Target, a core-binding (CB) domain-containing protein from Xenorhabdus cabanillasii: MRAAELERNGVSTQNDTEDLTVGDLLHKYLNDPDLGGKAGKTKKYVLNMLLDSDLSKLTLSELSVSHIIEYCKQRRSTGITPSTINHDVSYLTSVLKSAKPIYNIDYVSNPAYEARPLLIQMG

Starting nanobody (VHH): QVQLQESGGGLVQAGGSLRLSCKASGISVRIAIMTWYRQAPGKERELVALIASSGRRHTVDSVKGRFTISRDNVQNTVYLEMNNLKPEDTAVYYCNADDERTYKSYWGQGTQVTVSS

The predicted pose of the binder on its target:
Amino acid sequence: MRAAELERNGVSTQNDTEDLTVGDLLHKYLNDPDLGGKAGKTKKYVLNMLLDSDLSKLTLSELSVSHIIEYCKQRRSTGITPSTINHDVSYLTSVLKSAKPIYNIDYVSNPAYEARPLLIQMG
Amino acid sequence: QVQLQESGGGLVQAGGSLRLSCKASGISVRIAIMTWYRQAPGKERELVALIASSGRRHTVDSVKGRFTISRDNVQNTVYLEMNNLKPEDTAVYYCNADDERTYKSYWGQGTQVTVSS
């Protein structure tokens, strides 16, 4: 029996590390009983809204400050206040911070945190 | 109802190989984030590798190039292939399943891996 035959079922057995998506990290966070599991109703709602967004489909390495800014601009165009959007972005900041120190995911960037001064400036 | 059963652990010499299996029942490995953790005596449990429902994989730096996670959706089983084992890999290895729809997290009982020098 060869390992190559198992690979034909759509899962590679090669020792490659692939870039996880924002959605993968959001799911891991939400399943954590000490983090997402303790989150209040509003935070859970926002994180699930982020899961349904195009941001969640980006890989962690692809996620940029410009993606965060575009997401926020789209939200403003629907009438959501800057204060509400800034709070939503802070929840994403918390999730991105959890990647390396808590889950050992090789990701230390925080585009949501980096976007914050620019979002405040755009007021 | 949801059960994860690890197997394949044991005693192996440094440089050797083992393949751990995690058979799931009550949950589909296809729609979960499947993760291998390990815990050495006196240490905190640490993530080793995961495979997302999308099939994307992540392996931590300390075992990159040596450990490979894989998934068999037909057998509803996740594997950890461990090569070039070192004494520092000695630990109890746990399978974890995170259900993306319910946010429930499930754990196996663990399987001991011991690497002798």

The site centred on a helical stretch of the target bearing Asp24, His27, Lys28 and Asn31, which faced the binder's CDR1 and CDR3. CDR2 lay against target loops around Leu20 and Ile105. Residues are numbered sequentially along each chain, not by an antibody scheme. All structures and effects were computed, and none was measured by experiment. Each step edited the template, meaning the best design up to that point.

The first step was D99N in CDR3, where Asp99 hydrogen-bonded through its backbone to the target's Asn31. Predicted binding strength was far lower than for the template. The variant could not be placed reliably on the target. An amide in place of an acid should leave a backbone bond available, so the contacts did not explain this result.

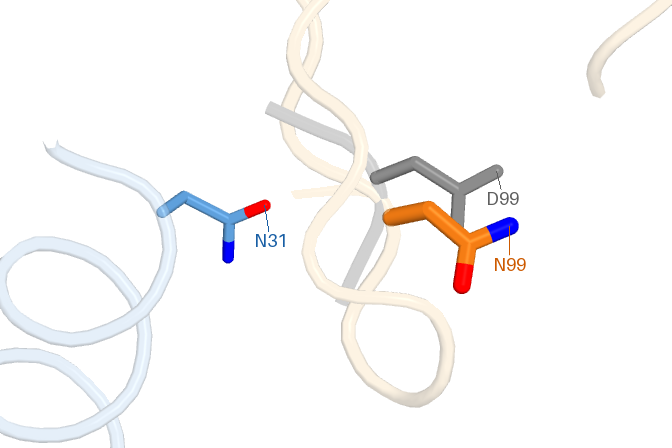
D99N beside the target's Asn31, with the old side chain gray, the new one orange and target residues blue. In every panel, a dashed line is a polar contact in that particular model; some don't hold up in repeat predictions, and the text doesn't count them.

R56E reversed a charge in CDR2. Arg56 had hydrogen-bonded to the backbone of the target's Asp19 and rested against Leu20 and Thr21. In the model, the edit left the binder much worse at binding, with no dependable pose. Glutamate cannot donate that hydrogen bond, and it was probably repelled by the target's nearby Glu18, Asp19 and Asp24.

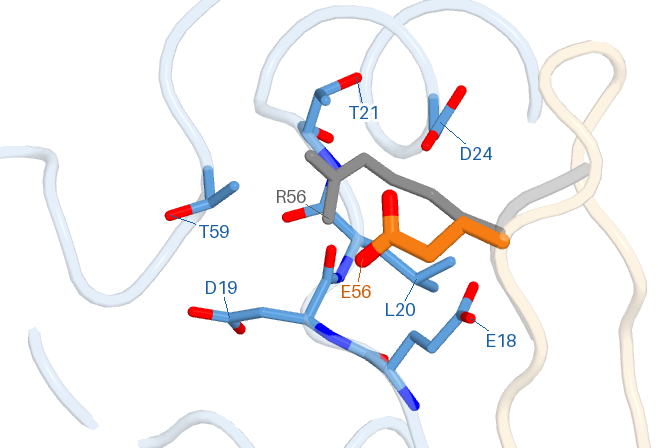
R56E laid onto the template's pose, with target residues including Asp19, Leu20, Thr21 and Asp24.

N96Y replaced a CDR3 asparagine that hydrogen-bonded to the target's Lys28. In silico, it lowered affinity sharply, and the complex became uncertain. A bulky ring may not have fitted where the short amide had met the lysine.

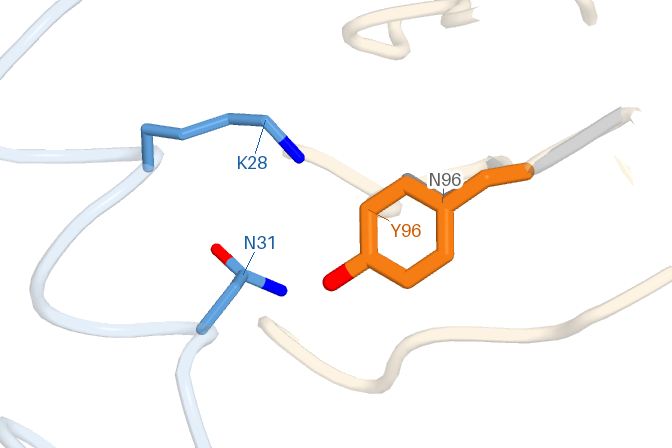
N96Y laid onto the template's pose, with the target's Lys28 and Asn31.

Next came T35S in CDR1, where Thr35 only grazed the target's Lys28. The result was predicted to be a far looser binder than the template and had no credible pose. Serine keeps the hydroxyl and gives up just a methyl group, and so faint a contact did not account for so large a loss.

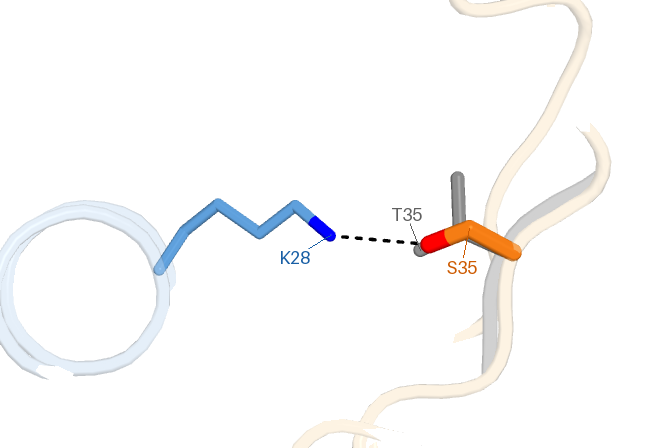
T35S with the target's Lys28.

L50G removed the CDR2 side chain that lay against the target's Leu20. By the model's reckoning, this variant was a much weaker binder, and its position on the target was unresolved. Glycine probably left a gap where two leucines had formed a hydrophobic contact, and may also have loosened the binder's own strand.

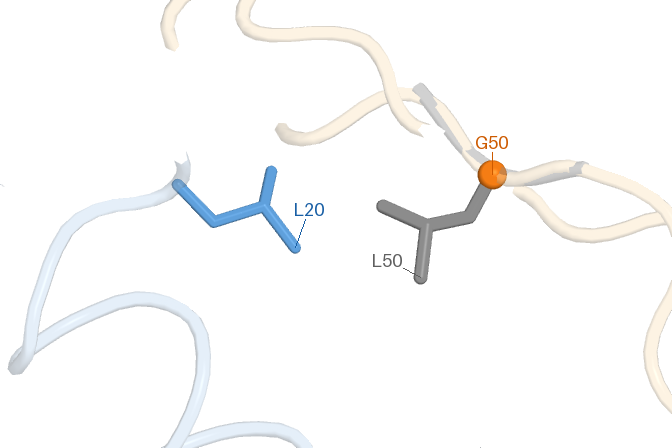
L50G laid onto the template's pose, with the target's Leu20.

D99Y put an aromatic ring at the CDR3 position whose backbone bonded to the target's Asn31. Computed binding strength was higher than before, and the variant became the template. Tyr99 kept the backbone bond, and the changes came elsewhere. The binder's Arg101 reached the target's Asn48 and Leu51, Ile33 met Asp24, and Glu100 no longer sat near the like charge of Asp24, although the binder's Tyr103 stopped packing against Asn31. Tyrosine may have settled the loop differently. Removing the charge was not a sufficient explanation, since asparagine had done that too.

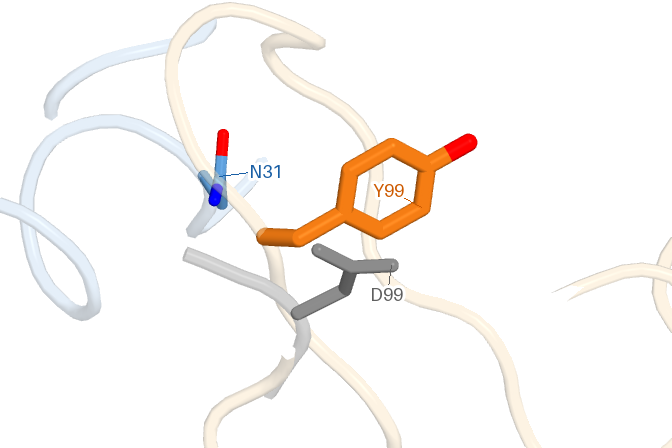
D99Y with the target's Asn31.

I31N changed a CDR1 isoleucine that had no consistent contact with the target. In the model, it made the binder better at binding, and it was carried forward. The new asparagine merely brushed the target's His27. The backbone of the binder's Glu100 gained a hydrogen bond to that histidine, while Arg57 lost its backbone bond to the target's Glu18. A polar residue may have suited this edge of the interface, but any benefit looked indirect.

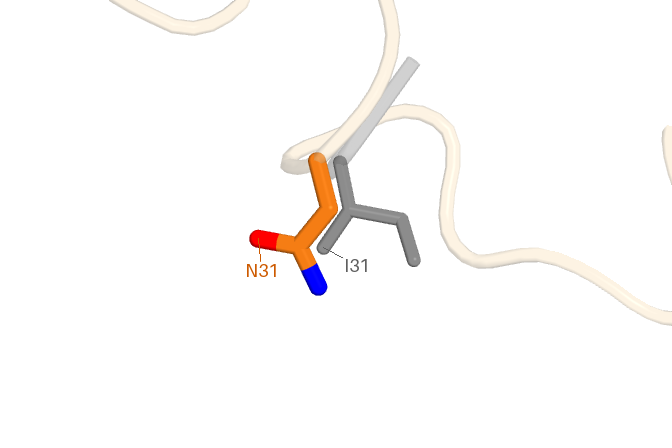
I31N, with no target residue close enough to be drawn.

Y103Q altered the binder's Tyr103 in CDR3, which packed against the target's Leu30 and Lys44, hydrogen-bonded to Asn48 and bonded through its backbone to Asn31. The edit was computed to lower affinity greatly. Glutamine kept the backbone bond and both touched and hydrogen-bonded to Lys44, but it missed Leu30 and Asn48. The binder's Lys104 and Ser105 also lost their backbone bonds to the target's Asn31, suggesting that the ring had helped hold the neighbouring loop in place.

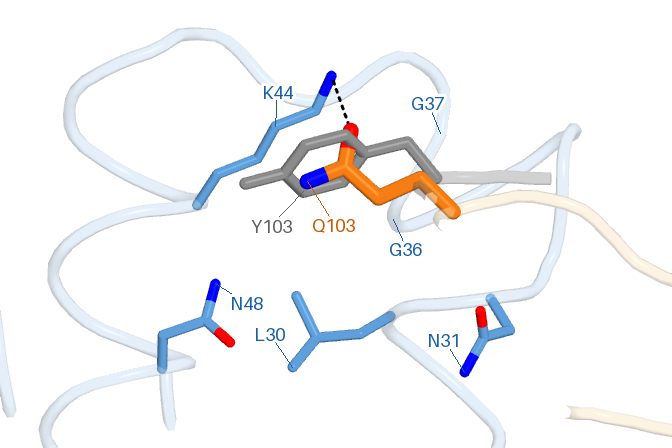
Y103Q among target residues including Leu30, Asn31, Lys44 and Asn48.

Y103L offered a purely hydrophobic substitute for the same tyrosine and its contacts with the target's Leu30, Lys44 and Asn48. The modelled variant bound far more loosely than the template. Leucine retained only the backbone bond to the target's Asn31, and the binder's Thr102 and Lys104 lost theirs. Hydrophobicity alone seemed inadequate without the ring's reach and its hydroxyl.

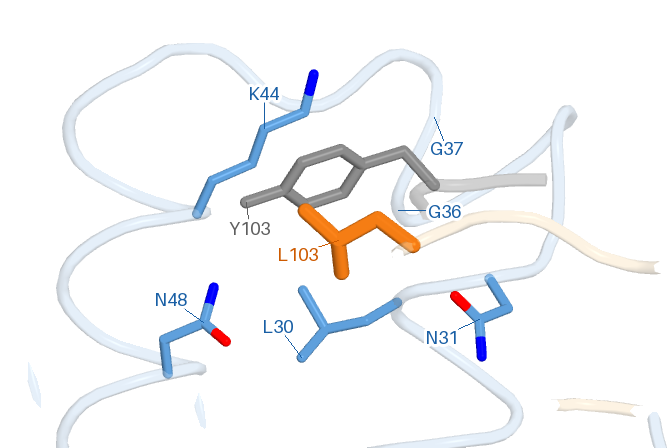
Y103L with the target's Leu30, Asn31, Lys44 and Asn48.

S105T added a methyl group in CDR3, where Ser105 shared a backbone-to-backbone hydrogen bond with the target's Asn31. The model rated this variant a stronger binder, and it became the template. Thr105 lost that bond and only skimmed the target's Asn31 and Pro33, but the binder's Arg101 gained a hydrogen bond to the backbone of Asn48. The branched side chain may have favored a loop shape that seated the arginine better.

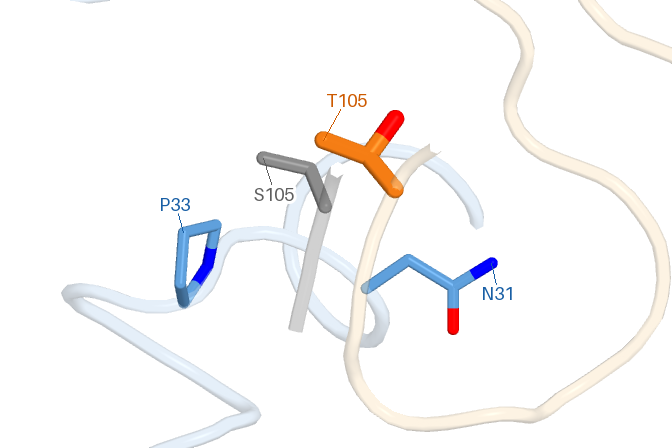
S105T with the target's Asn31 and Pro33.

G55V introduced a side chain at a CDR2 glycine that made only glancing contact with the target's Ser12. Predicted binding strength was about level with the template, so the edit was not kept. Valine found no lasting partner. The adjacent Arg56 traded its bond to the backbone of the target's Asp19 for a salt bridge with Asp24, and the two changes may have cancelled out.

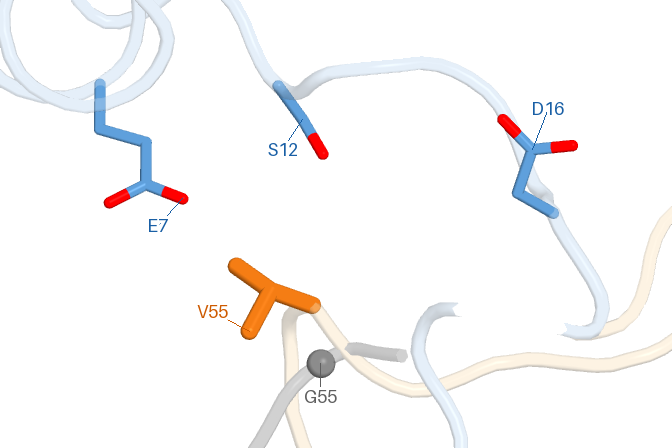
G55V with the target's Glu7, Ser12 and Asp16.

Y103N put a short amide in place of the binder's tyrosine that spanned the target's Leu30, Lys44 and Asn48. In the model, this left the binder far worse at binding. Asparagine hydrogen-bonded to the backbone of Leu30 and kept its own backbone bond to the target's Asn31, while the binder's Thr105 came to rest on Pro33. However, the ring's packing was gone, Arg101 lost its contacts with Leu30 and the Asn48 backbone, and Lys104 lost its bond to Asn31. The new contacts apparently could not make up for these losses.

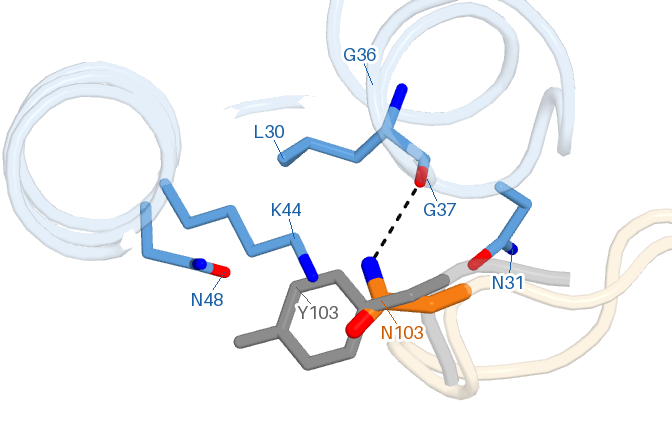
Y103N near the target's Leu30, Asn31, Lys44 and Asn48.

D98P replaced the CDR3 aspartate that lay against the target's Lys28 and formed a salt bridge with it. In silico, affinity fell steeply, and no trustworthy pose emerged. Proline both removed the charge and constrained the backbone, and either could have been responsible.

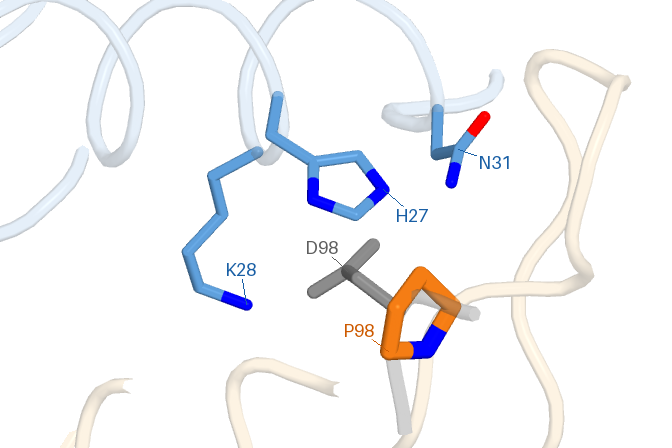
D98P laid onto the template's pose, with the target's His27, Lys28 and Asn31.

L50F enlarged the CDR2 leucine, which in this template touched the target's Leu20 and Lys28. The variant was predicted to be a looser binder. Phenylalanine kept both contacts and added the target's Ile105, and the binder's Arg56 packed against Asp19, but Asn96 lost its hydrogen bond to Lys28. The ring may have crowded the lysine's surroundings. Taken with L50G, this suggested that leucine was close to the size this space could accommodate.

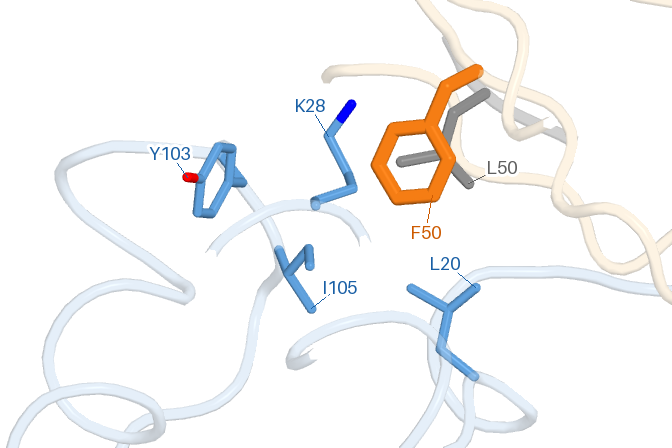
L50F with the target's Leu20, Lys28, Tyr103 and Ile105.

Y103D placed an acid where the binder's tyrosine had packed against the target's Leu30 and Lys44 and bonded to Asn31 and Asn48. By the model's reckoning, it was a far weaker binder. Aspartate formed a salt bridge with Lys44, and the binder's Arg57 and Lys104 gained backbone bonds to the target's Glu18 and Asn31, respectively. Yet the tyrosine's other contacts disappeared, and Arg101 lost its hold on Leu30 and Asn48. Charge pairing seemed a poor substitute for a ring that may also have supported its neighbours.

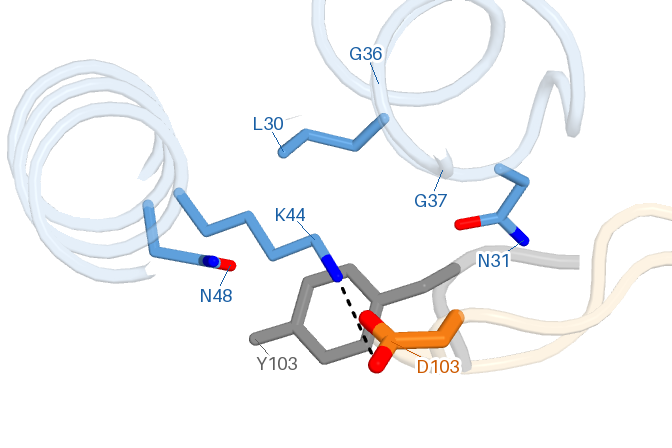
Y103D alongside the target's Leu30, Asn31, Lys44 and Asn48.

G55D brought a negative charge to the CDR2 glycine that lightly touched the target's Ser12. Computed binding strength was essentially unchanged, and the template stayed. Like valine, aspartate made no persistent target contact, so this position probably lay outside the working interface.

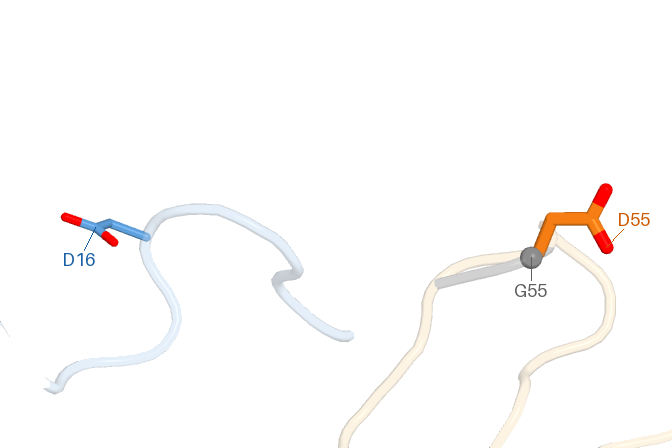
G55D with the target's Asp16.

T35N changed the CDR1 threonine, which by now hydrogen-bonded to the target's Lys28. In the model, the binder was no better or worse at binding, and the edit was not adopted. Asparagine preserved the bond, though the pose shifted. The binder's Thr105 packed against the target's Asn31, while Asn96 lost its bond to Lys28, perhaps an even exchange. Because serine had been tried on an earlier template, the two substitutions were not directly comparable.

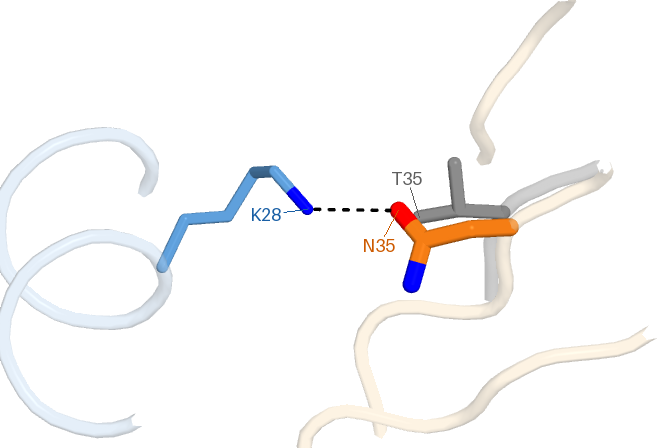
T35N beside the target's Lys28.

I33D put an acid in place of the CDR1 isoleucine that sat against the target's Asp24, His27 and Lys28. It was computed to reduce affinity severely, and the binder could not be placed with confidence. Although Lys28 offered an opposite charge, aspartate probably sacrificed the nonpolar packing on this helix and brought a like charge close to Asp24.

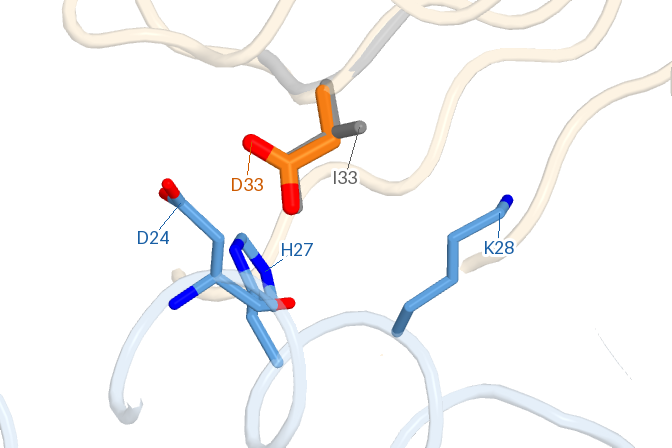
I33D laid onto the template's pose, with the target's Asp24, His27 and Lys28.

The best design overall carried I31N, D99Y and S105T. It was predicted to bind far better than the starting nanobody, and its interface was modelled with confidence.

Final design: QVQLQESGGGLVQAGGSLRLSCKASGISVRNAIMTWYRQAPGKERELVALIASSGRRHTVDSVKGRFTISRDNVQNTVYLEMNNLKPEDTAVYYCNADYERTYKTYWGQGTQVTVSS

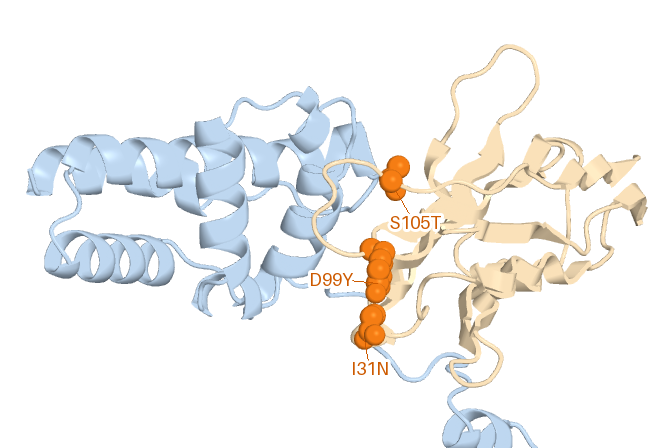
The whole final complex, with the target pale blue, the binder pale orange and the side chains that differ from the start as orange spheres.

The predictions favored a binder that surrounded the target's Lys28 with an acid at position 98, compact hydrogen-bonding side chains at 35 and 96, and medium-sized aliphatic residues at 33 and 50. Leu50 also covered the target's Leu20, and beside it Arg56 suited the acidic loop around Asp19. In CDR3, the model preferred tyrosine at 103, packing against the target's Leu30 and Lys44 while bonding to Asn48, over every replacement tried. The final pose also had Arg101 reaching the target's Asn48, Leu51 and Asp52, and the CDR3 backbone bonding to the target's Asn31, though neither feature was tested in isolation.

The favored edits, asparagine at 31, tyrosine at 99 and threonine at 105, made little side-chain contact themselves and probably acted by adjusting the loops. Position 55 tolerated both substitutions without benefit. The predictions argued against acids at binder positions 33, 56 and 103, proline at 98, a bulky ring at 96, and glycine or phenylalanine at 50. Even the conservative D99N and T35S fared badly on the starting design, and new contacts were no assurance of better predicted binding when existing ones around the target's Lys28, Leu30 or Asn48 were lost.